The starting design is an antibody Fv that sits across a loop and neighbouring helices of a GCN5 family acetyltransferase from Pseudoalteromonadaceae.

Target: MAISFNTPRLNVIEINSNTAKLEQTTLVNALPSILTPAVVEILPSYFQGIDSIAAAEKWLANMLNECRLLMLQSQQQEVVGLLFIYTENHDAHIGYLLAEQYWGRGLAFELLQGFINLASTQSHWHKLIAGVDESNTPSIKLLKKLAFEEQASKENGMLFFEFNLNQGTQ

Starting Fv: VH: QVQLQESGAGLVKPSETLSLTCGVAGGSLRGYFWSWIRQPPGKGLEWIGEIYYSGFKYYNPSLKSRVTISVDTSKSQFSLKLSSVTAADTAVYYCARDDNGWDDRAVSDYWGQGTLVTVSS VL: DIQMTQSPSILSASVGDRVTITCRASQSILILLAWYQQKPGKAPTLVIYDADDLQSGVPSRFSGTESGTEFTLTISSLQPDDFATYYCQQGFSIPYTFGQGTKLEIK

Predicted complex (target, then binder):
């Protein structure tokens, strides 16, 4: 079942093959301005070179085969960024990115807090997992402020953080 | 350490354009928002606007029709122009770096010393 | 525009006192609240960001808290260097408005 949620400044909707064509087109048209060199600098090669509508269409098709994709929109319906979800058993592995002009506005914190609230109502997810490069101090700080717990394991300079969805006052 | 210094004329006639430049030393403009804030004598602070090093800019809606902020990365400078000034625009003008820390809220962690601009006929 | 209301406007205190300054937002701003200290004739300096995060180089006697739309700055044991004017600023939506200020004076 497709998911959606809202935060004070973001409307978040899942994009898949069943999503209305207008919404898919909105995302495809925005991708070249979102996946800029600065945004994708440290990301895998398949995030690189998305500078045309045709490349964006191919990229979207490939991503939808790999994970669930949520589009983040402002109240003015501009595409702000993306949330990626890969479910392994009961663990949701998450990643996000924001277009450059939306950096430094607390929107990633707002997004992830909204997603935690949504995910806490989903019985098939037991925990959220985020992998962060050990040098990415801003993301590490963000995850800690959201009450993610750093795990002891570390792989090739990657730290892992977990949020347990089935604990506490739930 | 990053250091910011405002420069420009300290006296501007009514209806003319206030023009200030902020020079940035000890660091790069790259990766940050750069802001202008003003403070009328004896009063509080007012956010004027900000510019990202790549040219994205945001203005206080109350000033938007009169404000232009620009950046020159080759000179490590950014600037403020405020047109059609009145006595109400008399203030100390500060430039600042917004420490965005990828996802942190833009907060001004380095400030210039400020320059008083007086609007007087 | 989001209104930021500080209280008190003036606070008289002695060295060693615990003081608390309050800032209330006219609507939700999440945790997007910063505190600045300004001494006469000087630029403001950042003390707290994201409601409760201490800026590097700021003494640990400073702390921030948040409850809904109410934010506090606390100085646990006031030092001579702490007498200044304090401003809060919201970073949720433009214009990024400041509170009117709280002047902390020696008693």
């Amino acid at each position: 079942m497709a998911i959606s949620f809202n935060t004070p400044r973001l409307n978040v909707i899942e994009i898949n093959s069943n999503t209305a064509k207008l919404e898919q087109t909105t995302l495809v048209n925005a991708l070249p301005s979102i996946l800029t060199p600065a945004v994708v600098e440290i990301l895998p090669s398949y995030f690189q070179g998305i500078d045309s509508i045709a490349a964006a269409e191919k990229w979207l098709a490939n991503m939808l085969n790999e994970c669930r994709l949520l589009m983040l929109q402002s109240q003015q319906q501009e595409v702000v960024g993306l949330l990626f979800i890969y479910t392994e058993n009961h663990d949701a592995h998450i990643g996000y990115l924001l277009a450059e002009q939306y950096w430094g506005r607390g929107l990633a914190f707002e997004l992830l807090q909204g997603f935690i609230n949504l995910a806490s109502t989903q019985s098939h997810w037991h925990k959220l997992i985020a992998g962060v490069d050990e040098s990415n101090t801003p993301s590490i700080k963000l995850l800690k402020k959201l009450a993610f717990e750093e795990q002891a394991s570390k792989e090739n300079g990657m730290l892992f953080f977990e949020f347990n969805l089935n604990q506490g006052t739930q | 350490q990053v250091q910011l210094q405002e420069s420009g004329a300290g006296l501007v006639k009514p209806s003319e354009t206030l023009s200030l430049t902020c020079g940035v030393a000890g660091g790069s403009l790259r990766g940050y928002f750069w802001s202008w804030i003003r403070q009328p004598p004896g009063k509080g602070l007012e956010w004027i606007g900000e510019i990202y090093y790549s040219g994205f800019k945001y203005y206080n809606p109350s000033l938007k029709s009169r404000v232009t902020i620009s950046v020159d990365t080759s000179k490590s400078q950014f600037s403020l122009k405020l047109s059609s000034v009145t006595a109400a625009d008399t203030a100390v003008y500060y430039c600042a770096r917004d420490d965005n820390g990828w996802d942190d809220r833009a907060v001004s962690d380095y400030w210039g010393q400020g320059t008083l601009v007086t609007v007087s006929s | 525009d989001i209104q930021m209301t500080q209280s008190p406007s003036i606070l008289s205190a002695s060295v060693g006192d615990r003081v608390t300054i309050t800032c209330r937002a006219s609507q939700s701003i999440l945790i997007l609240l910063a505190w600045y200290q300004q001494k006469p004739g000087k630029a403001p300096t950042l003390v707290i960001y994201d409601a409760d995060d201490l800026q590097s180089g700021v003494p640990s006697r400073f702390s921030g808290t948040e409850s809904g739309t109410e934010f506090t700055l606390t100085i646990s044991s006031l030092q001579p260097d702490d007498f200044a004017t304090y401003y809060c600023q919201q970073g949720f939506s433009i214009p990024y408005t400041f509170g009117q200020g709280t002047k902390l004076e020696i008693k």

H: and L: mark the binder's heavy and light chains, target residues have no prefix, and numbering is sequential along each chain. H:E50, H:Y58 and L:Y96 converge on R105 in the target loop, while CDR-H3 runs past G104 and CDR-L2 forms salt bridges with K145. All structures and binding effects here are a prediction model's presumably reasonable guesses, not measurements.

The first variant is H:F33Y+H:W102I. H:F33 grazes Q101, W103 and R105, and H:W102 rests against W103 and P138. Predicted binding is improved, so this becomes the template, the design that subsequent substitutions build on. H:Y33 hydrogen-bonds to the Q101 backbone and lies against R105, while H:I102 just reaches K141. The added hydroxyl plausibly helps, though either substitution could be responsible.

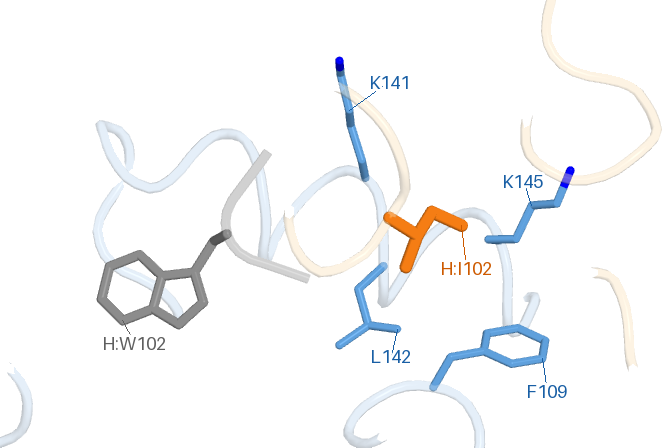
H:W102I near F109, K141, L142 and K145, with the old binder overlaid on the new pose (old side chain gray, new orange, target blue). The close-ups each come from a single predicted structure, whose polar contacts are dashed; the discussion ignores those that don't recur across predictions.

H:Y58N+L:Y96F replaces tyrosines that hydrogen-bond to the Q101 backbone and R105, respectively. The result is a large predicted loss. H:N58 only brushes R105, L:F96 has no stable partner, and H:Y52 stops packing against E100. Losing those hydrogen bonds is a likely cause.

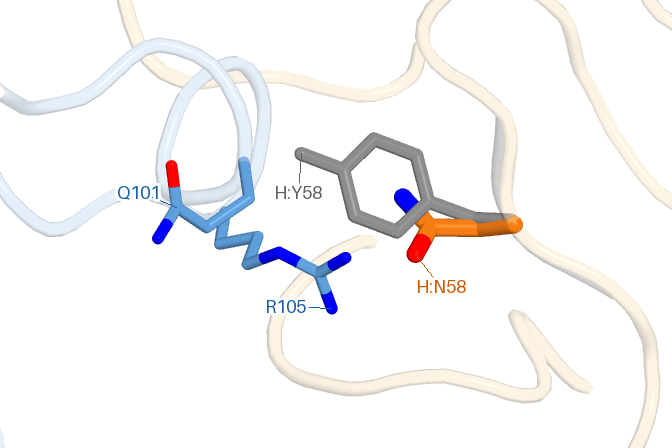
H:Y58N beside Q101 and R105, with the old binder overlaid on the new pose.

H:Y58N+L:L32A changes the same Q101-bonding tyrosine, along with a leucine lying against G106. Computed binding goes down sharply. The Fv has no reliable pose, so lost support around the loop is only a guess.

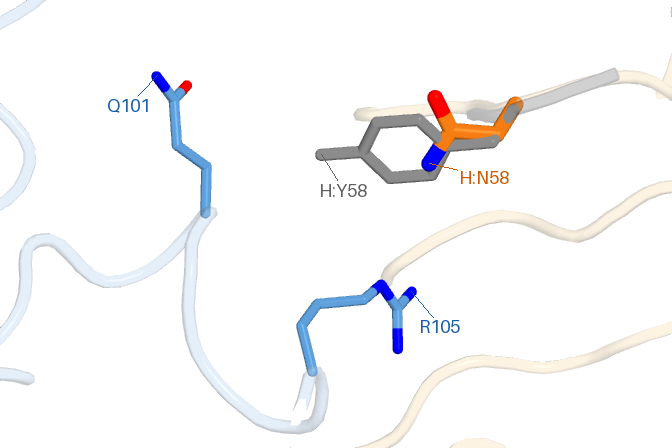
H:Y58N with Q101 and R105.

In H:Y33N+L:F92E, the outgoing tyrosine contacts Q101 and R105, while the phenylalanine covers P8 and R9 and has a backbone hydrogen bond with R9. The modelled interaction gets much weaker. No dependable placement emerges, perhaps because polar side chains cannot replace the rings' broad surfaces.

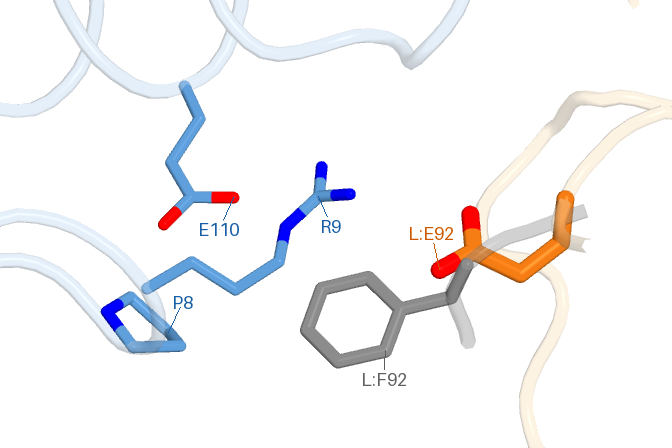
L:F92E near P8, R9 and E110.

H:Y58N+H:D104T+L:Y96F revisits the tyrosines bonded to Q101 and R105 and also changes an aspartate that skims G104 and P138. Predicted binding is reduced. H:N58 and L:F96 make no lasting contact, but H:T104 forms backbone hydrogen bonds with R105 and G106, as H:G101 does with G104. The loss is milder than with the tyrosine substitutions alone, suggesting that H:D104T partly compensates.

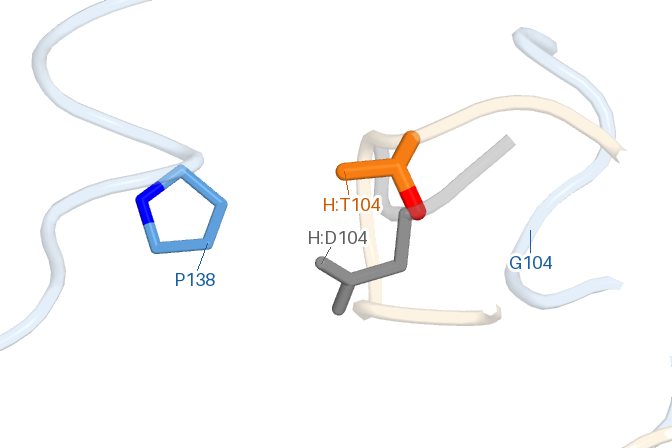
H:D104T beside G104 and P138.

Next is H:G31L+H:R105A, where the glycine has no regular partner and the binder's arginine leans on G106 and F109. Computed binding goes up, and both substitutions join the template. H:L31 lightly touches A38, E100 and W103, and H:A105 skims the target loop. Backbone hydrogen bonds appear from H:G101 to G104 and from H:D104 to R105. Removing a bulky cation may let CDR-H3 settle, although the leucine could also contribute.

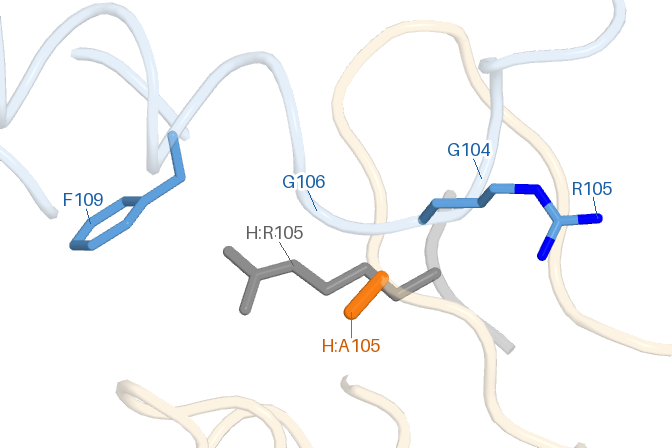
H:R105A near target G104, R105, G106 and F109.

H:Y52M+L:L32E swaps a tyrosine that packs against and hydrogen-bonds to E100, plus a leucine now grazing R9, R105 and G106. The predicted effect is strongly negative. The pose is too uncertain to read contacts from, but methionine lacks the hydroxyl that suits a carboxylate like E100.

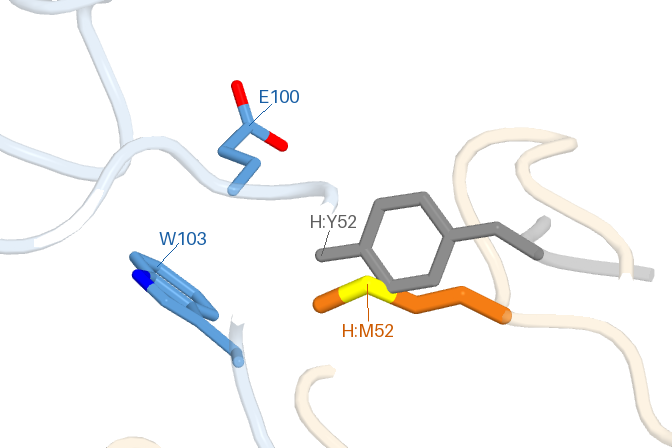
H:Y52M beside E100 and W103.

With H:I102E+H:D104G, the isoleucine starts against W103 and the aspartate bonds backbone to backbone with R105 and G106. The modelled interaction gets weaker. Those contacts survive and L:L32 settles on G106, so the contacts don't explain it. A charge beside W103 or a more flexible loop might be the cost.

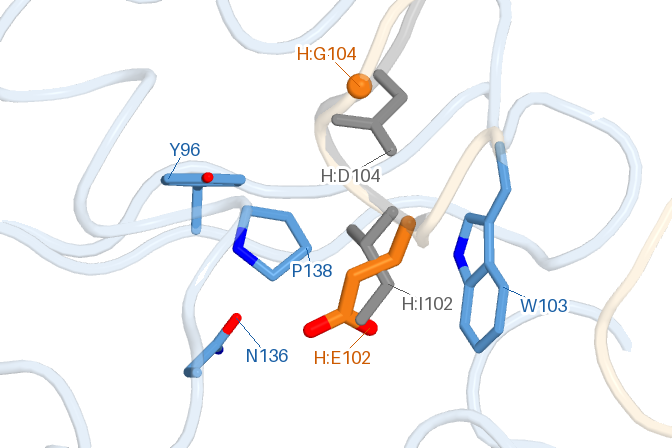
H:I102E+H:D104G with target Y96, W103, N136 and P138.

H:F56D+L:Y49D replaces a ring resting on Q101 and a framework tyrosine hydrogen-bonded to K141. Predicted binding is essentially unchanged, and the template stays. Neither aspartate holds a contact, but H:L31 packs against A38 and E100, and H:Y52 bonds to the E100 backbone. The old contacts may be dispensable, or the new ones may offset them.

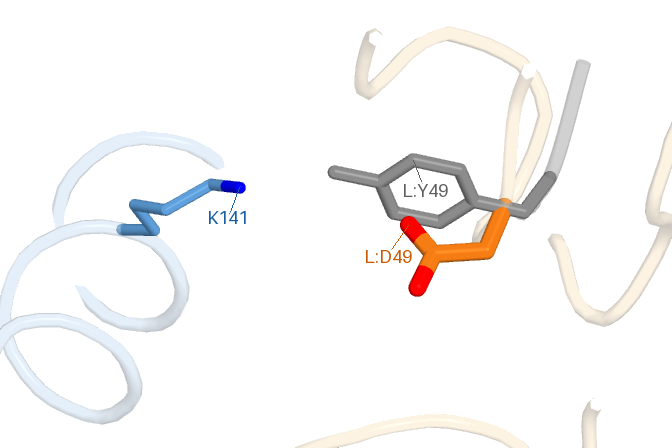
L:Y49D beside K141.

Before H:G101T+H:D103H, the glycine pairs with the G104 backbone, and the aspartate hydrogen-bonds to target Y96 and S139 while touching A108 and L142. This variant gives a predicted loss. H:T101 merely brushes P138, H:H103 grazes G104, and H:I102 loses its packing with W103. Larger side chains probably fit this stretch poorly.

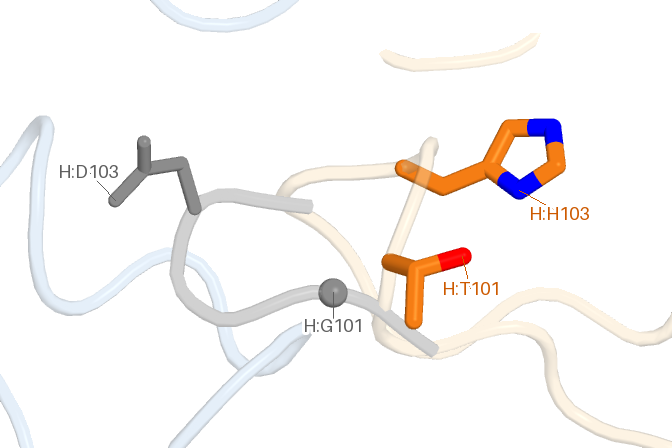
H:G101T+H:D103H, with the old binder overlaid on the new pose and no target residue close enough to draw.

H:A105Y+H:A106Q enlarges an alanine that skims G104 through G106 and another that bonds to the G104 backbone. Computed binding goes down. Both positions keep their contacts and H:Q106 adds packing against G104, but H:G101 loses its bond to G104 and H:D103 leaves L142. The bulk seems to displace nearby parts of CDR-H3.

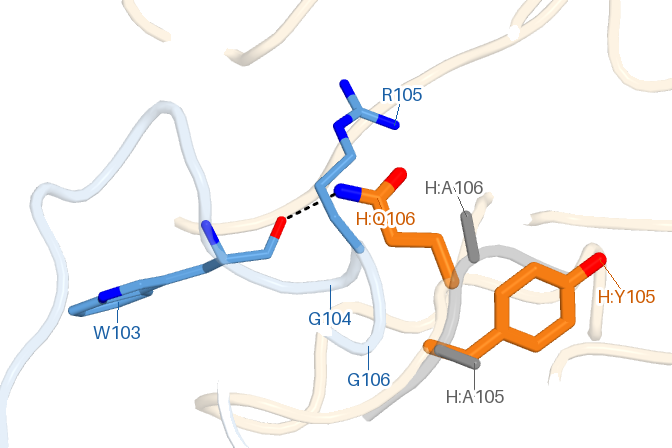
H:A105Y+H:A106Q along W103, G104, R105 and G106.

H:Y58V+L:F92P exchanges a tyrosine now lying against R105 and the phenylalanine over P8 and R9. Predicted binding is greatly reduced, with no trustworthy pose. Both aromatic rings are gone and proline constrains the backbone, either of which could matter.

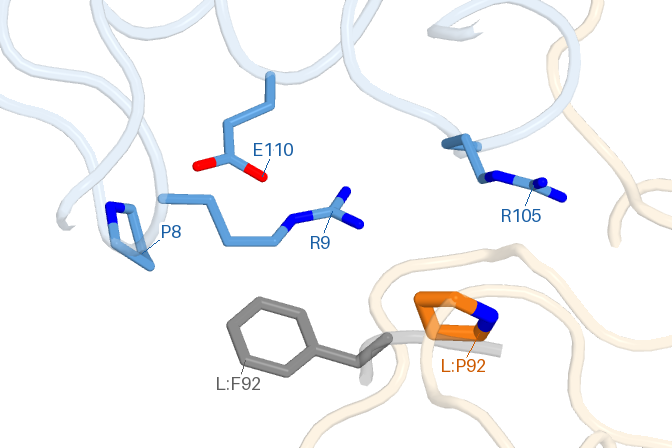
L:F92P near P8, R9, R105 and E110.

In H:E50Q+H:Y53K, the original glutamate forms a salt bridge with R105, and the tyrosine just reaches E100. A large predicted loss follows. H:Q50 still hydrogen-bonds to R105, while H:K53 finds no stable partner. A neutral amide is probably a poor stand-in for the charge pair, though the lysine may share the blame.

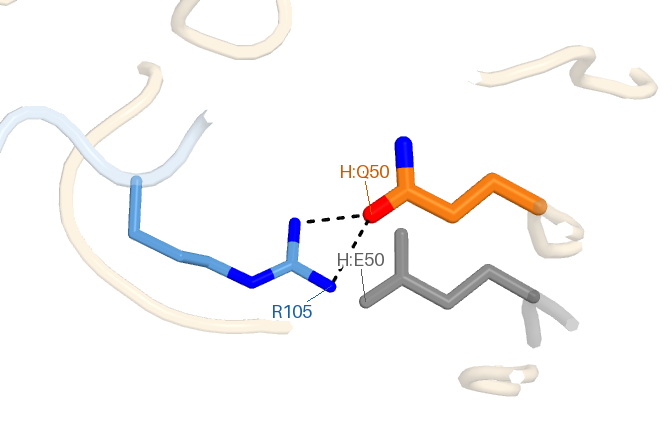
H:E50Q beside R105.

H:L31G+H:I102W restores starting residues where leucine grazes A38, E100 and W103 and isoleucine rests on W103. The predicted effect is negative. H:G31 loses contact, yet H:W102 packs against target Y96, W103 and P138 and bonds to the G104 backbone, and H:D104 gains a salt bridge with K141. Losing the leucine, and the backbone bonds from H:G101 to G104 and H:D104 to G106, may outweigh these additions.

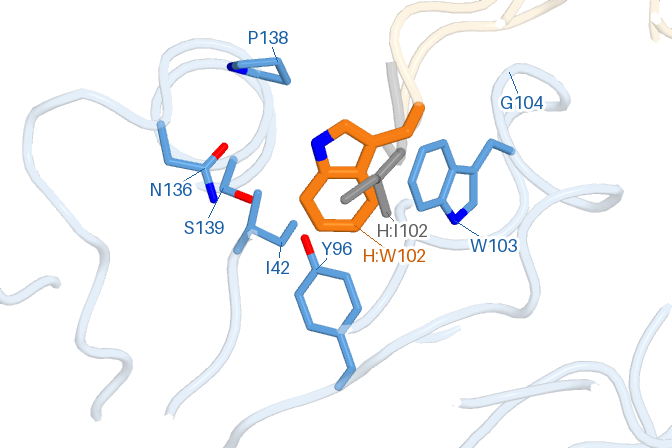
H:I102W with target residues including Y96, W103, G104 and P138.

H:D98L+H:D104S+H:A106G alters an aspartate with no steady partner, another bonded to the R105 and G106 backbone, and the alanine bonded to G104. The modelled interaction gets stronger, making this the template. H:S104 and H:G106 keep backbone bonds to G106 and G104, respectively. Some other CDR-H3 contacts lapse, while H:L31 packs against A38, and H:Y33 and H:Y52 against Q101. Shedding charge and trimming the loop may seat the heavy chain better.

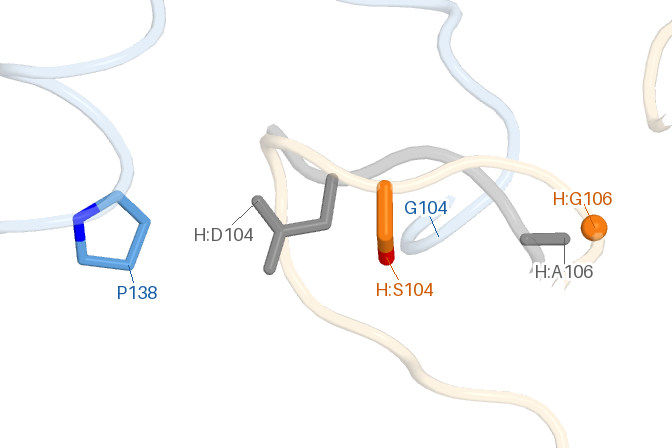
H:D104S+H:A106G near G104 and P138.

For H:F56Y+H:S108F+L:L32N, the phenylalanine starts on Q101, the serine has no regular contact, and the leucine brushes R9, R105 and G106. There is a predicted gain, and the template takes all three. H:Y56 stays on Q101, H:F108 remains unengaged, and L:N32 hydrogen-bonds to the R105 backbone. An amide suits exposed backbone and is a plausible explanation, but its effect isn't isolated.

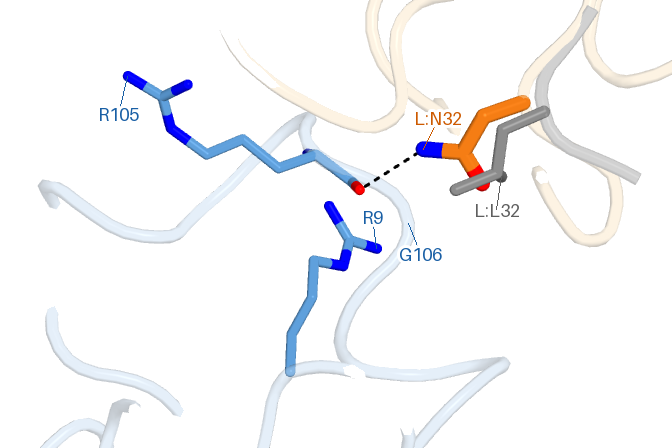
L:L32N with R9, R105 and G106.

H:Y52T+H:L98I replaces a tyrosine that bonds to E100 and lies against E100 and Q101, plus a leucine grazing G104. Computed binding drops steeply. Neither new residue holds a contact, H:L31 leaves A38 and E100, and H:Y53 loses a bond to E100. Gains elsewhere, including a salt bridge from H:R30 to E41, don't compensate. Threonine is probably too short to hold this patch together.

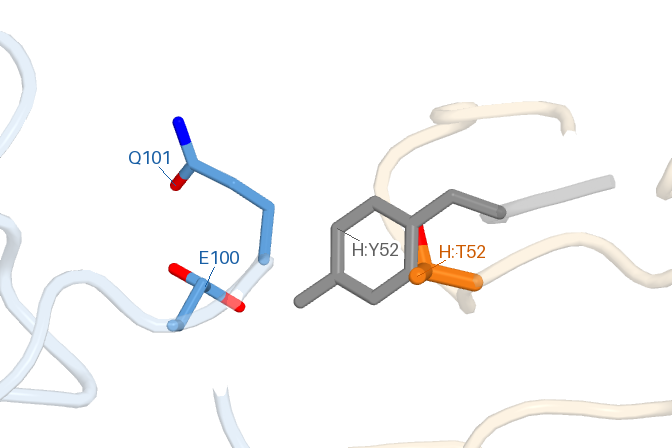
H:Y52T beside E100 and Q101.

The best design overall is H:G31L+H:F33Y+H:F56Y+H:D98L+H:W102I+H:D104S+H:R105A+H:A106G+H:S108F+L:L32N, with a confidently modelled interface and a large predicted gain over the start.

Final Fv: VH: QVQLQESGAGLVKPSETLSLTCGVAGGSLRLYYWSWIRQPPGKGLEWIGEIYYSGYKYYNPSLKSRVTISVDTSKSQFSLKLSSVTAADTAVYYCARLDNGIDSAGVFDYWGQGTLVTVSS VL: DIQMTQSPSILSASVGDRVTITCRASQSILINLAWYQQKPGKAPTLVIYDADDLQSGVPSRFSGTESGTEFTLTISSLQPDDFATYYCQQGFSIPYTFGQGTKLEIK

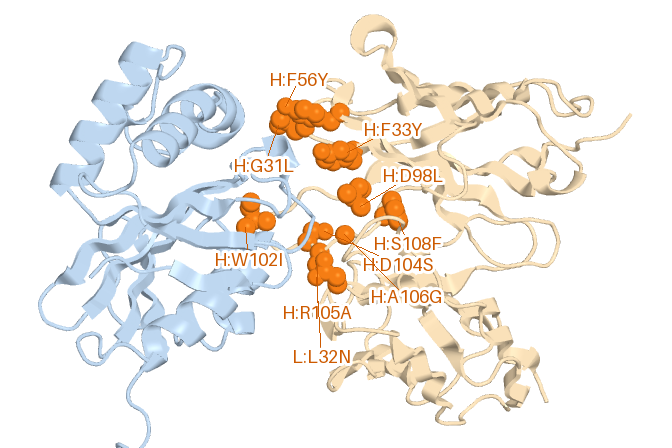
The whole final complex, with the target pale blue, the binder pale orange and side chains that differ from the start as orange spheres.

The predictions favor a binder that surrounds R105, with a carboxylate at H:50, tyrosines at H:33 and L:96, and an amide at L:32 for its backbone. Around E100 and Q101 they favor tyrosines, especially H:Y52, with leucine at H:31 reaching A38. The light chain retains an aromatic at L:92 over P8 and R9, and acids at L:52 and L:53 facing K145, though those acids are never varied. H:56 and L:49 look more tolerant.

In CDR-H3, the predictions favor backbone pairing with G104 through G106, using small residues at H:101 and H:104 to H:106, alongside isoleucine at H:102 and aspartate at H:103. They argue against crowding that loop, putting an acid at H:102, neutralizing H:E50, or removing the rings at H:33, H:52, H:58 and L:92. Because the substitutions come in groups, each single-position preference remains an inference.